The target is the anti-sigma factor antagonist from Mycobacteriaceae.

Target sequence: MGLLDIVRDVRDVAVVLRAEGDVDSSTADALMTALDAAVVEAQAHPARVLIVELDGVTYFGSAGLNALIGCAERGSAHGVAVRLVATNPEVTRPIEVTRLDSVLPPHRSVADALSSADGPQ

Starting nanobody, numbered sequentially along the chain: EVQLVESGGGLVQPGGSLRLSCAASGFLIKFYFMSWVRQAPGKGLEWIGRIDLAGDTDYNPSLKSLVTISRDNSKNTLYLQMNSLRAEDTATYYCARNGFAGDEIEYWGQGTTVTVSS

Here is the predicted structure of the unmutated complex.
Amino acid sequence: MGLLDIVRDVRDVAVVLRAEGDVDSSTADALMTALDAAVVEAQAHPARVLIVELDGVTYFGSAGLNALIGCAERGSAHGVAVRLVATNPEVTRPIEVTRLDSVLPPHRSVADALSSADGPQ
Amino acid sequence: EVQLVESGGGLVQPGGSLRLSCAASGFLIKFYFMSWVRQAPGKGLEWIGRIDLAGDTDYNPSLKSLVTISRDNSKNTLYLQMNSLRAEDTATYYCARNGFAGDEIEYWGQGTTVTVSS
């Protein structure tokens, strides 16, 4: 069983949510709750961008994928651009295998995610 | 609540064409693998094909020349185009949402019946 730390940071150009630790069946609900709150905050934010930073995640299973897909769906439905930061293969490999990278491509850093011209579509 | 509702089935003559639609609600189809499956009377399920998140398709080799799967993400709708229909294509056709890896089917529609008869 791993612990999951979640920090949310409201910046001028985005809401940033950073997670560190394991995302498994025991921690995924906390991540989902935090992501839901972050989407709501991003809806109210002038930039309407939520960056989800998962570089500190050490395990990312199907429960994590489900939480991330739900976040992206809610963002898309409410005009929030959800962008992903992940370089750790424990996160990027499941995203690539599921083809989620075609709609939520991992960026190398928050700075890269903020400068993206591709948009969430 | 995830729902999949197929439409467009009916009676068609051999050699004809038909396009089936599947309206999805409760989720956005652009984030999922989606499949079409059919079941002829008295037979088992036969997988027709699948479309992935990037829009790439994969088909049952025996049906590949007869079918085309497409989708319209703005309408949240999946399509199956069928051409050169034969009596053996008589079946109930199901729209389905796959799991994350695109392998197993998690949700099924209620099906729409296609009858190919002279």

Every structure and every effect on binding described here is a computational prediction, not a measurement.

## Step 1: D52N

The binder's Asp52 forms a salt bridge with target Arg99. Is predicted binding gained or reduced with D52N?

Result: Reduced, so the starting design remains the parent. The variant cannot be placed reliably on the target. Asparagine has much the same shape but no charge, which suggests that the charge matters.

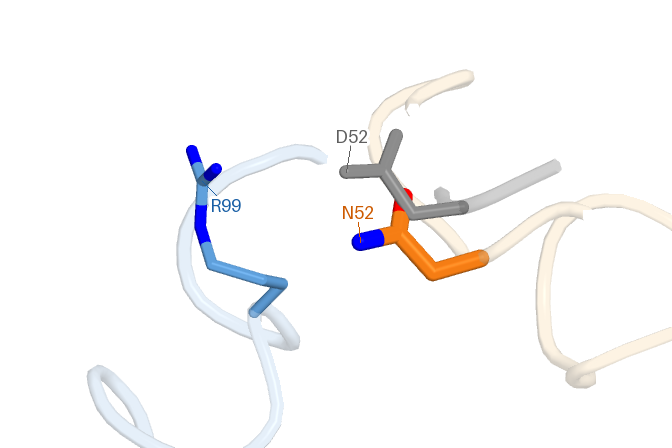
D52N beside target Arg99, with the old side chain in gray, the new one in orange and the target in blue. Only one of the repeated predictions is pictured each time, with dashes for its possible hydrogen bonds; the description keeps to bonds found in a majority of the models.

## Step 2: D56G

Binder Asp56 also pairs with target Arg99. Would ordering D56G give us a better binder?

Result: No, a worse one is predicted, with no dependable binding geometry. Glycine removes the second carboxylate facing the arginine and may also loosen CDR2.

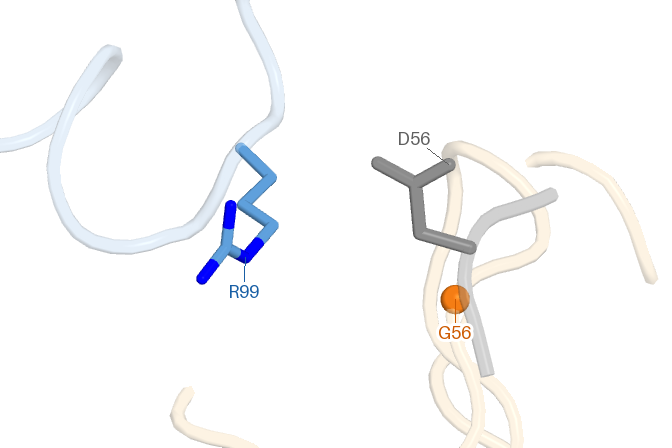
D56G beside target Arg99.

## Step 3: F31Y/D52S/A54V

Binder Phe31 rests on target Ala72, Glu73 and Val103, Asp52 pairs with target Arg99, and Ala54 grazes target Arg99 and Ser102. Can we make F31Y/D52S/A54V without losing binding?

Result: No, binding is expected to drop. The new contacts are uncertain. Losing the Asp52 charge is a plausible cause, though the other substitutions may contribute.

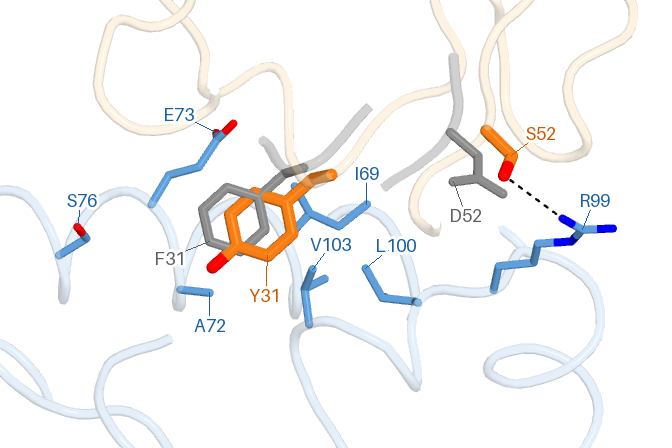
F31Y and D52S with target Ala72, Glu73, Arg99 and Val103.

## Step 4: Y32H/L53Y/A54N

Binder Tyr32 touches target Ile69 and hydrogen-bonds to target Glu73. Leu53 lies against target Arg99 and Leu100, next to the lightly engaged Ala54. Does Y32H/L53Y/A54N raise or lower predicted binding?

Result: It lowers it. No trustworthy model of the complex emerges, so contacts cannot tell us which substitution is responsible.

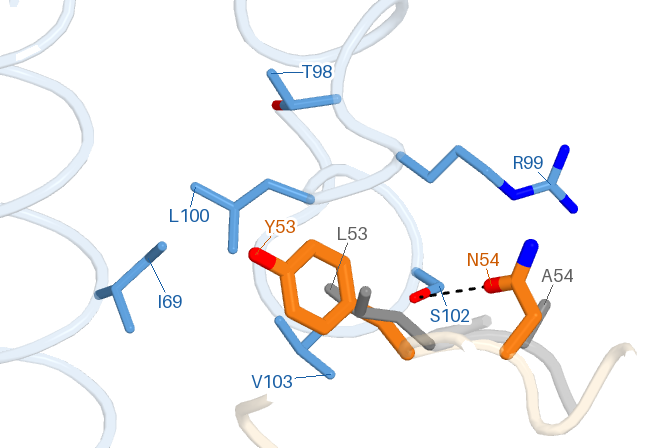
L53Y and A54N with target Arg99, Leu100 and Ser102.

## Step 5: A101F

Ala101, in the binder's CDR3, only just reaches target Thr98. Would A101F give us a better binder than we have now?

Result: Yes, a far better one is predicted, and it becomes the parent. Phe101 settles against target Val97 and Thr98, probably burying nonpolar surface that a methyl group is too small to cover.

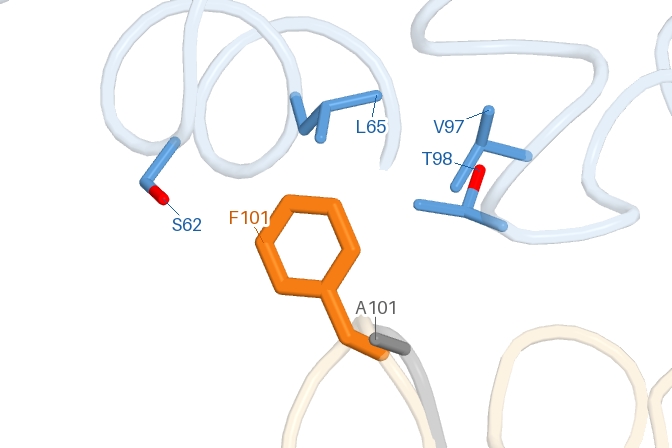
A101F with target Val97 and Thr98.

## Step 6: D52E

In this parent, Asp52 both leans on target Arg99 and forms a salt bridge with it. Can we order D52E and expect to keep binding?

Result: No, predicted binding falls sharply. Glu52 keeps the salt bridge but loses the packing. Charge alone seems insufficient, and the extra methylene may spoil a close fit.

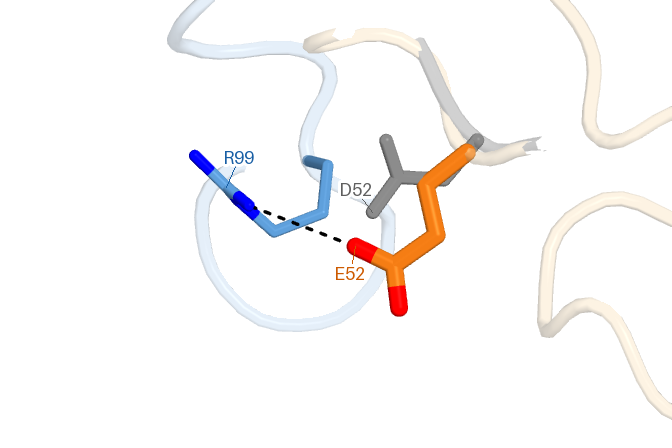
D52E beside target Arg99.

## Step 7: F100L

Binder Phe100 sits against Leu65, Asn66 and Ile69 on a target helix. Is computed binding gained or reduced with F100L?

Result: Gained, and F100L is carried forward. The binder's new Leu100 contacts target Ser62 and Leu65. A smaller, branched hydrophobic group may fit this surface better than a flat ring.

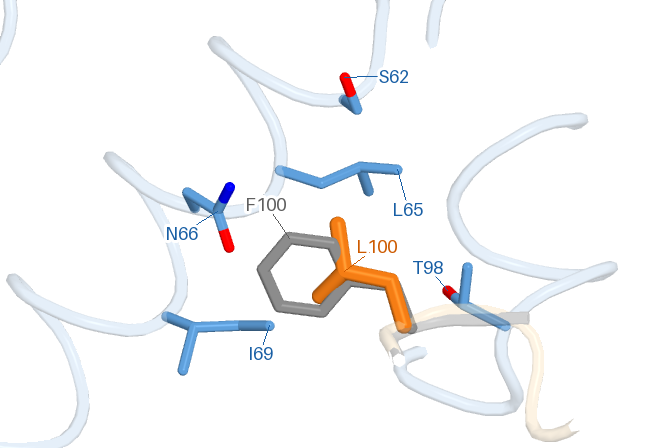
F100L with target Ser62, Leu65, Asn66 and Ile69.

## Step 8: L100S

Consider that same binder leucine, against target Ser62 and Leu65. Would L100S make a better binder?

Result: No, the prediction is much worse. Ser100 hydrogen-bonds to target Asn66, binder Tyr32 regains target Glu73, and binder Phe31 trades target Ile69 for Ser76. The new polar contacts apparently cannot repay the loss of nonpolar packing.

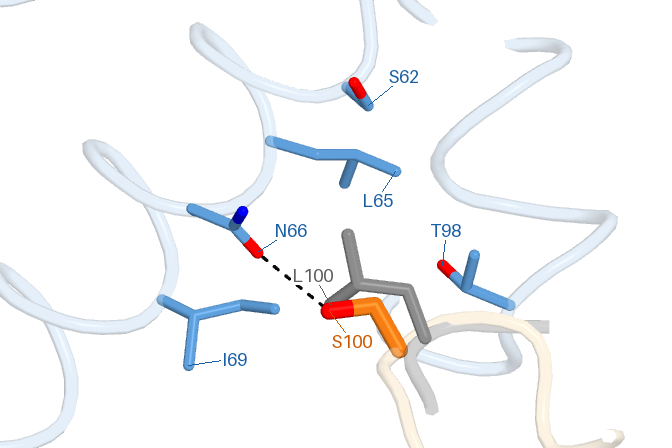
L100S with target Ser62, Leu65 and Asn66.

## Step 9: F33Y/A54D/L100F

Binder Phe33 lies on target Thr98 and Arg99, Ala54 makes a backbone hydrogen bond to target Ser102, and Leu100 meets target Ser62 and Leu65. Can we introduce F33Y/A54D/L100F at no cost to binding?

Result: No, a large loss is predicted, and the binder's placement is uncertain. L100F undoes the gain of step 7, but we cannot say what the other two contribute.

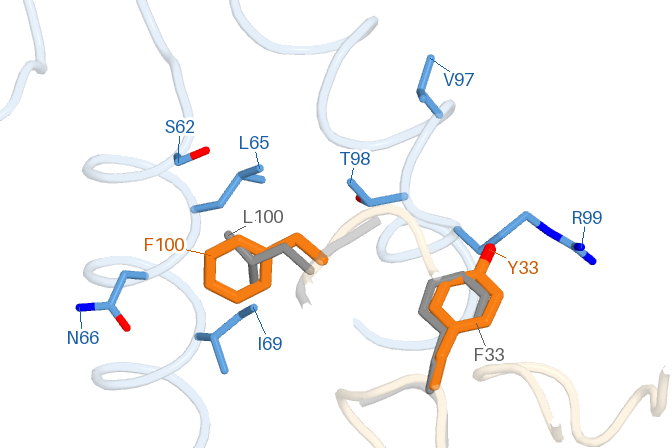
L100F and F33Y with target Ser62, Leu65, Thr98 and Arg99.

## Step 10: F27I/Y32Q/L53S

Binder Phe27 brushes target Glu73, Tyr32 rests on target Ile69, and Leu53 covers target Arg99 and Leu100. Which way does predicted binding move with F27I/Y32Q/L53S?

Result: Steeply down. Ile27 stays peripheral and Gln32 hydrogen-bonds to target Glu73, while Ser53 keeps target Arg99 and adds a backbone hydrogen bond to target Ser102. Their lost packing against target Ile69 and Leu100 is a likely cost.

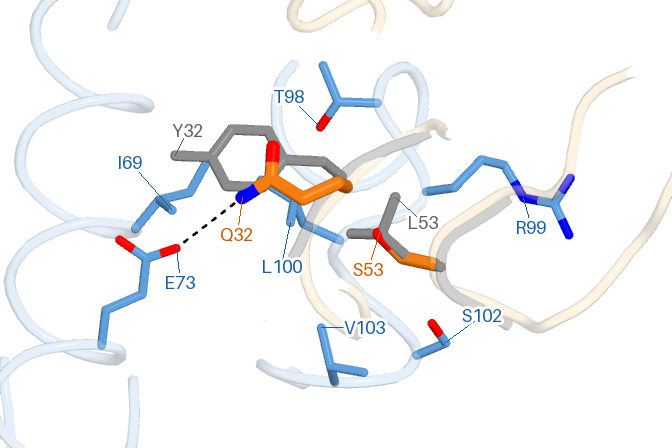
L53S and Y32Q with target Ile69, Glu73, Arg99, Leu100 and Ser102.

## Step 11: F101D

The binder's Phe101 covers target Val97 and Thr98. Would ordering F101D improve on the parent?

Result: No, it is predicted to bind far worse. Asp101 finds no lasting contact, and binder Phe33 loses target Thr98. A short, charged side chain probably prefers water to this largely nonpolar patch.

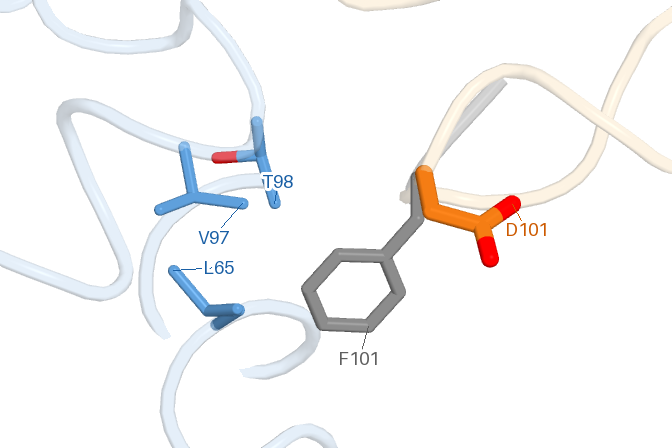
F101D with target Leu65, Val97 and Thr98.

## Step 12: F33H/L53V/F101R

Together, binder Phe33, Leu53 and Phe101 cover the target from Val97 to Leu100. Can we make F33H/L53V/F101R without giving up binding?

Result: No, binding is expected to fall. His33 hydrogen-bonds to the backbone of target Thr98, Val53 touches target Arg99, Leu100 and Val103, and Arg101 moves to target Ser62. Neighbors adjust too, with binder Tyr32 exchanging target Ile69 for Glu73 and Asp52 no longer pressing on target Arg99. Removing the Phe101 ring probably contributes, but too much changes to be sure.

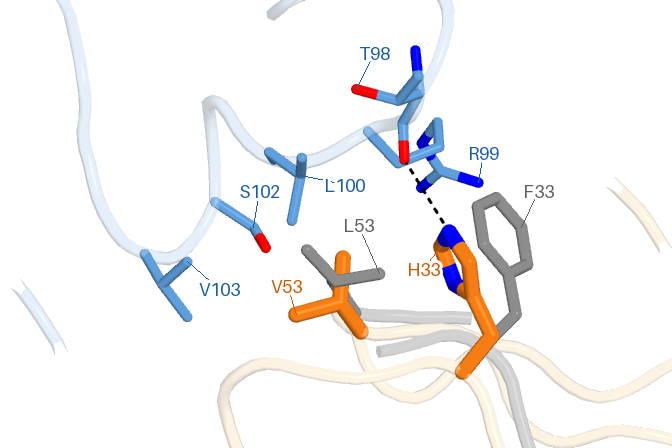
L53V and F33H with target Thr98, Arg99, Leu100 and Val103.

## Step 13: K30R

Binder Lys30 hydrogen-bonds to the backbone of target Gln121. Is predicted binding gained or reduced with K30R?

Result: Neither; it is about the same, and the parent keeps lysine. Arg30 makes the same bond and also leans on Gln121. Extra contact with a chain end, which may be mobile, seems to be worth little.

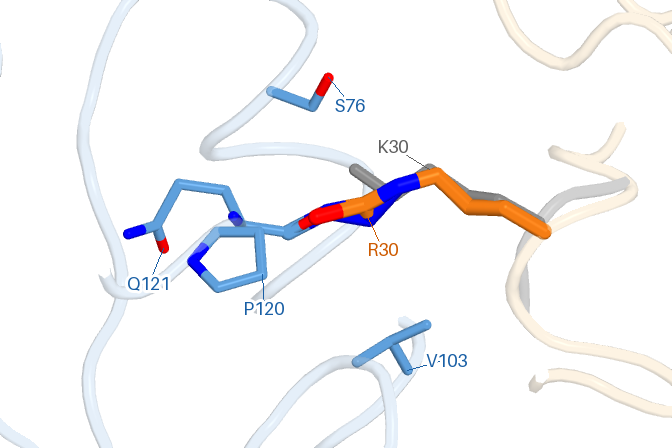
K30R with target Pro120 and Gln121.

## Step 14: F31Y/Y32R/L53P

Binder Phe31 sits among target Ile69, Ala72, Glu73 and Val103. Tyr32 touches target Ile69, and Leu53 meets target Arg99 and Leu100. Would F31Y/Y32R/L53P give us a better binder?

Result: Yes, a better one is predicted, and all three substitutions enter the parent. Each position keeps those partners, while Tyr31 adds target Leu100 and Arg32 hydrogen-bonds to target Asn66. Binder Lys30 now touches target Val103, and Ala54 loses its bond to target Ser102. The added contacts may help, and proline may stiffen CDR2, but no single substitution can take the credit.

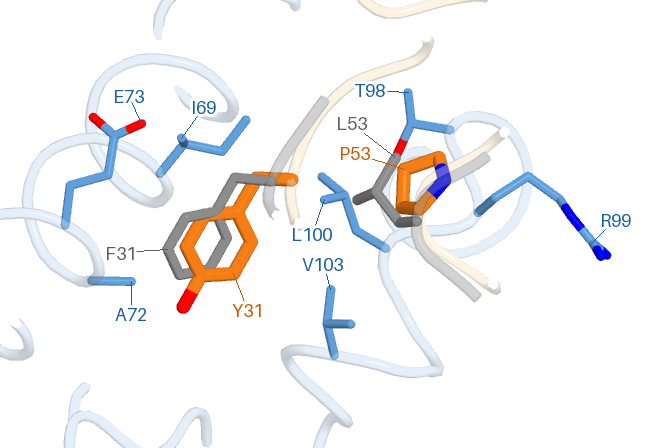
F31Y and L53P with target Ile69, Glu73, Arg99, Leu100 and Val103.

## Step 15: R32E/P53E/L100F

Binder Arg32 engages target Asn66 and Ile69, Pro53 lies on target Arg99 and Leu100, and binder Leu100 meets target Ser62 and Leu65. Can we order R32E/P53E/L100F without sacrificing binding?

Result: No, computed binding drops heavily, with no reliable arrangement of the complex. Besides reversing step 7, the variant puts carboxylates where the parent touches hydrophobic residues, which is probably costly.

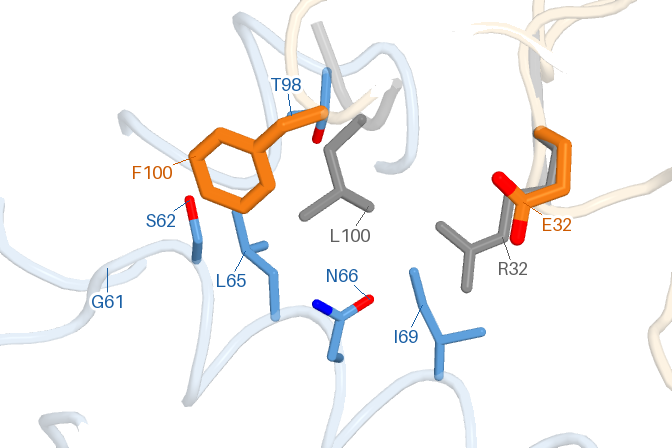
L100F and R32E, overlaid on the parent's pose, with target Ser62, Leu65, Asn66 and Ile69.

## Step 16: F27K/L28Y/F101L

Binder Phe27 skims target Glu73, which Leu28 holds through packing and a backbone hydrogen bond. Phe101 covers target Val97 and Thr98. Does F27K/L28Y/F101L strengthen or weaken predicted binding?

Result: It weakens it. Lys27 and Tyr28 preserve the old contacts, but Leu101 hardly reaches its patch and binder Phe33 loses target Thr98. This points to position 101 without isolating it.

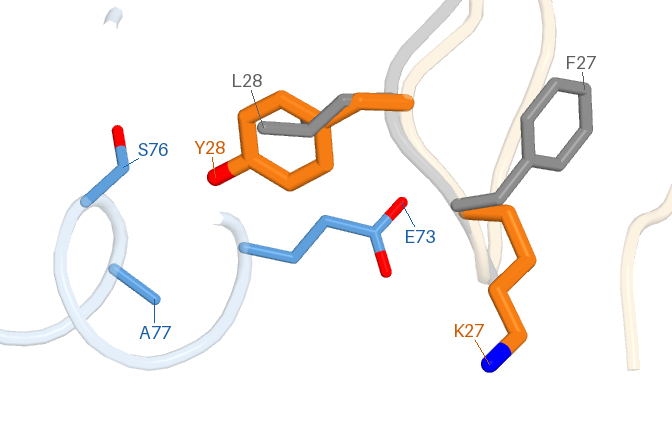
L28Y and F27K with target Glu73, Ser76 and Ala77.

## Step 17: L28N/F33Y/D52L

Binder Leu28 holds target Glu73, Phe33 rests on target Thr98 and Arg99, and Asp52 pairs with that arginine. Would L28N/F33Y/D52L bind better than the parent?

Result: No, far worse binding is predicted. Asn28 and Tyr33 keep the old contacts, and Tyr33 adds a hydrogen bond to the backbone of target Thr98. Leu52 still touches target Arg99 but cannot form the salt bridge, the likeliest source of the loss.

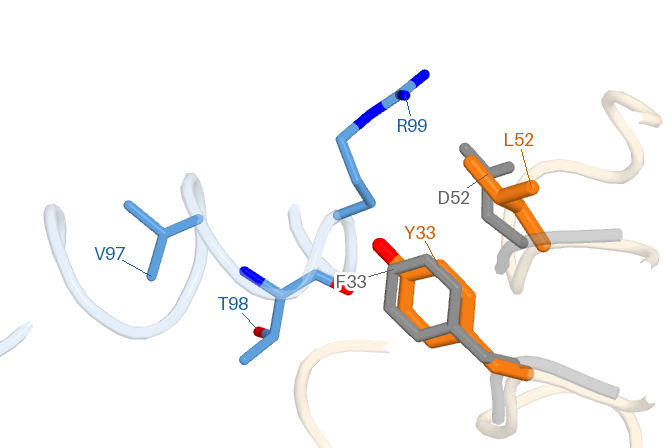
F33Y and D52L with target Val97, Thr98 and Arg99.

## Step 18: F27N/K30Y/F101N

Binder Phe27 grazes target Glu73, Lys30 touches target Val103, and Phe101 lies over target Val97 and Thr98. Can we expect binding to hold with F27N/K30Y/F101N?

Result: No, the predicted drop is large. Asn27 remains marginal and Tyr30 contacts target Val103 and Pro120, but Asn101 has no stable partner. The missing ring at 101 is again the main suspect.

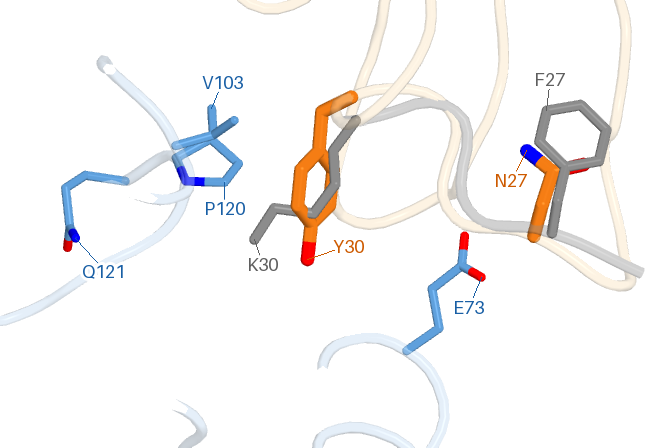
K30Y and F27N with target Glu73, Val103 and Pro120.

## Step 19: R32I

Binder Arg32 hydrogen-bonds to target Asn66 and lies along target Ile69. Is modelled binding gained or reduced with R32I?

Result: Greatly reduced. Ile32 makes no persistent contact, and the binder shifts on the target. Isoleucine cannot make the side-chain hydrogen bond and probably lacks the reach of arginine or tyrosine.

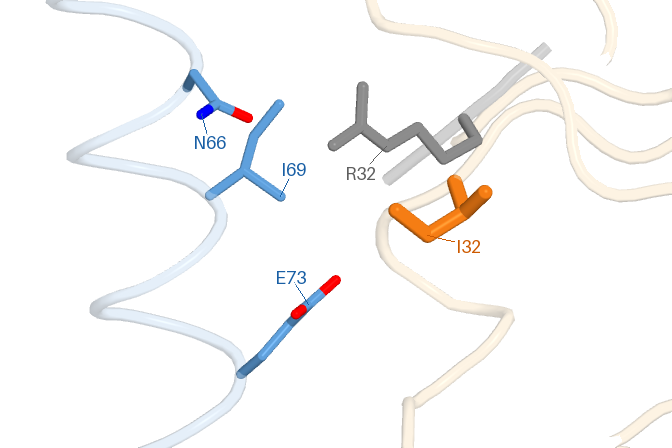
R32I with target Asn66, Ile69 and Glu73.

## What does this target want from a binder?

The best design is the parent from step 14. It carries F31Y/Y32R/L53P/F100L/A101F and is predicted to bind far better than the start.

Its sequence: EVQLVESGGGLVQPGGSLRLSCAASGFLIKYRFMSWVRQAPGKGLEWIGRIDPAGDTDYNPSLKSLVTISRDNSKNTLYLQMNSLRAEDTATYYCARNGLFGDEIEYWGQGTTVTVSS

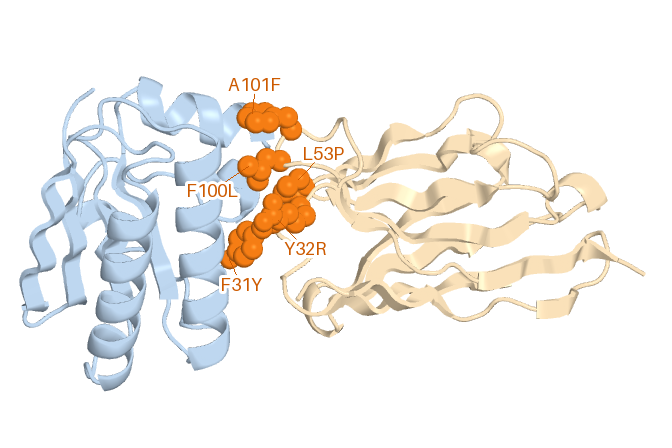
The whole final complex, with the target in pale blue, the binder in pale orange and the side chains that differ from the start as orange spheres.

In CDR3, the predictions favor hydrophobic side chains of particular sizes: phenylalanine at 101 over target Val97 and Thr98, and leucine at 100 against target Ser62 and Leu65. In CDR2, they favor aspartates at 52 and 56 around target Arg99. In CDR1, they favor a long side chain with a polar tip at 32, where arginine spans target Ile69 and Asn66. Single substitutions support each of these preferences.

Binder Tyr31, Phe33 and Pro53 complete the packing, though the evidence for them comes only from combined substitutions. Position 30 accepts lysine or arginine, position 27 scarcely engages, and position 28 keeps its backbone bond to target Glu73 with each side chain tried.

The predictions argue against removing either CDR2 charge, lengthening Asp52, putting isoleucine at 32, or placing small or polar residues at 100 and 101. At this site, a new hydrogen bond does not appear to make up for lost hydrophobic packing or a lost salt bridge.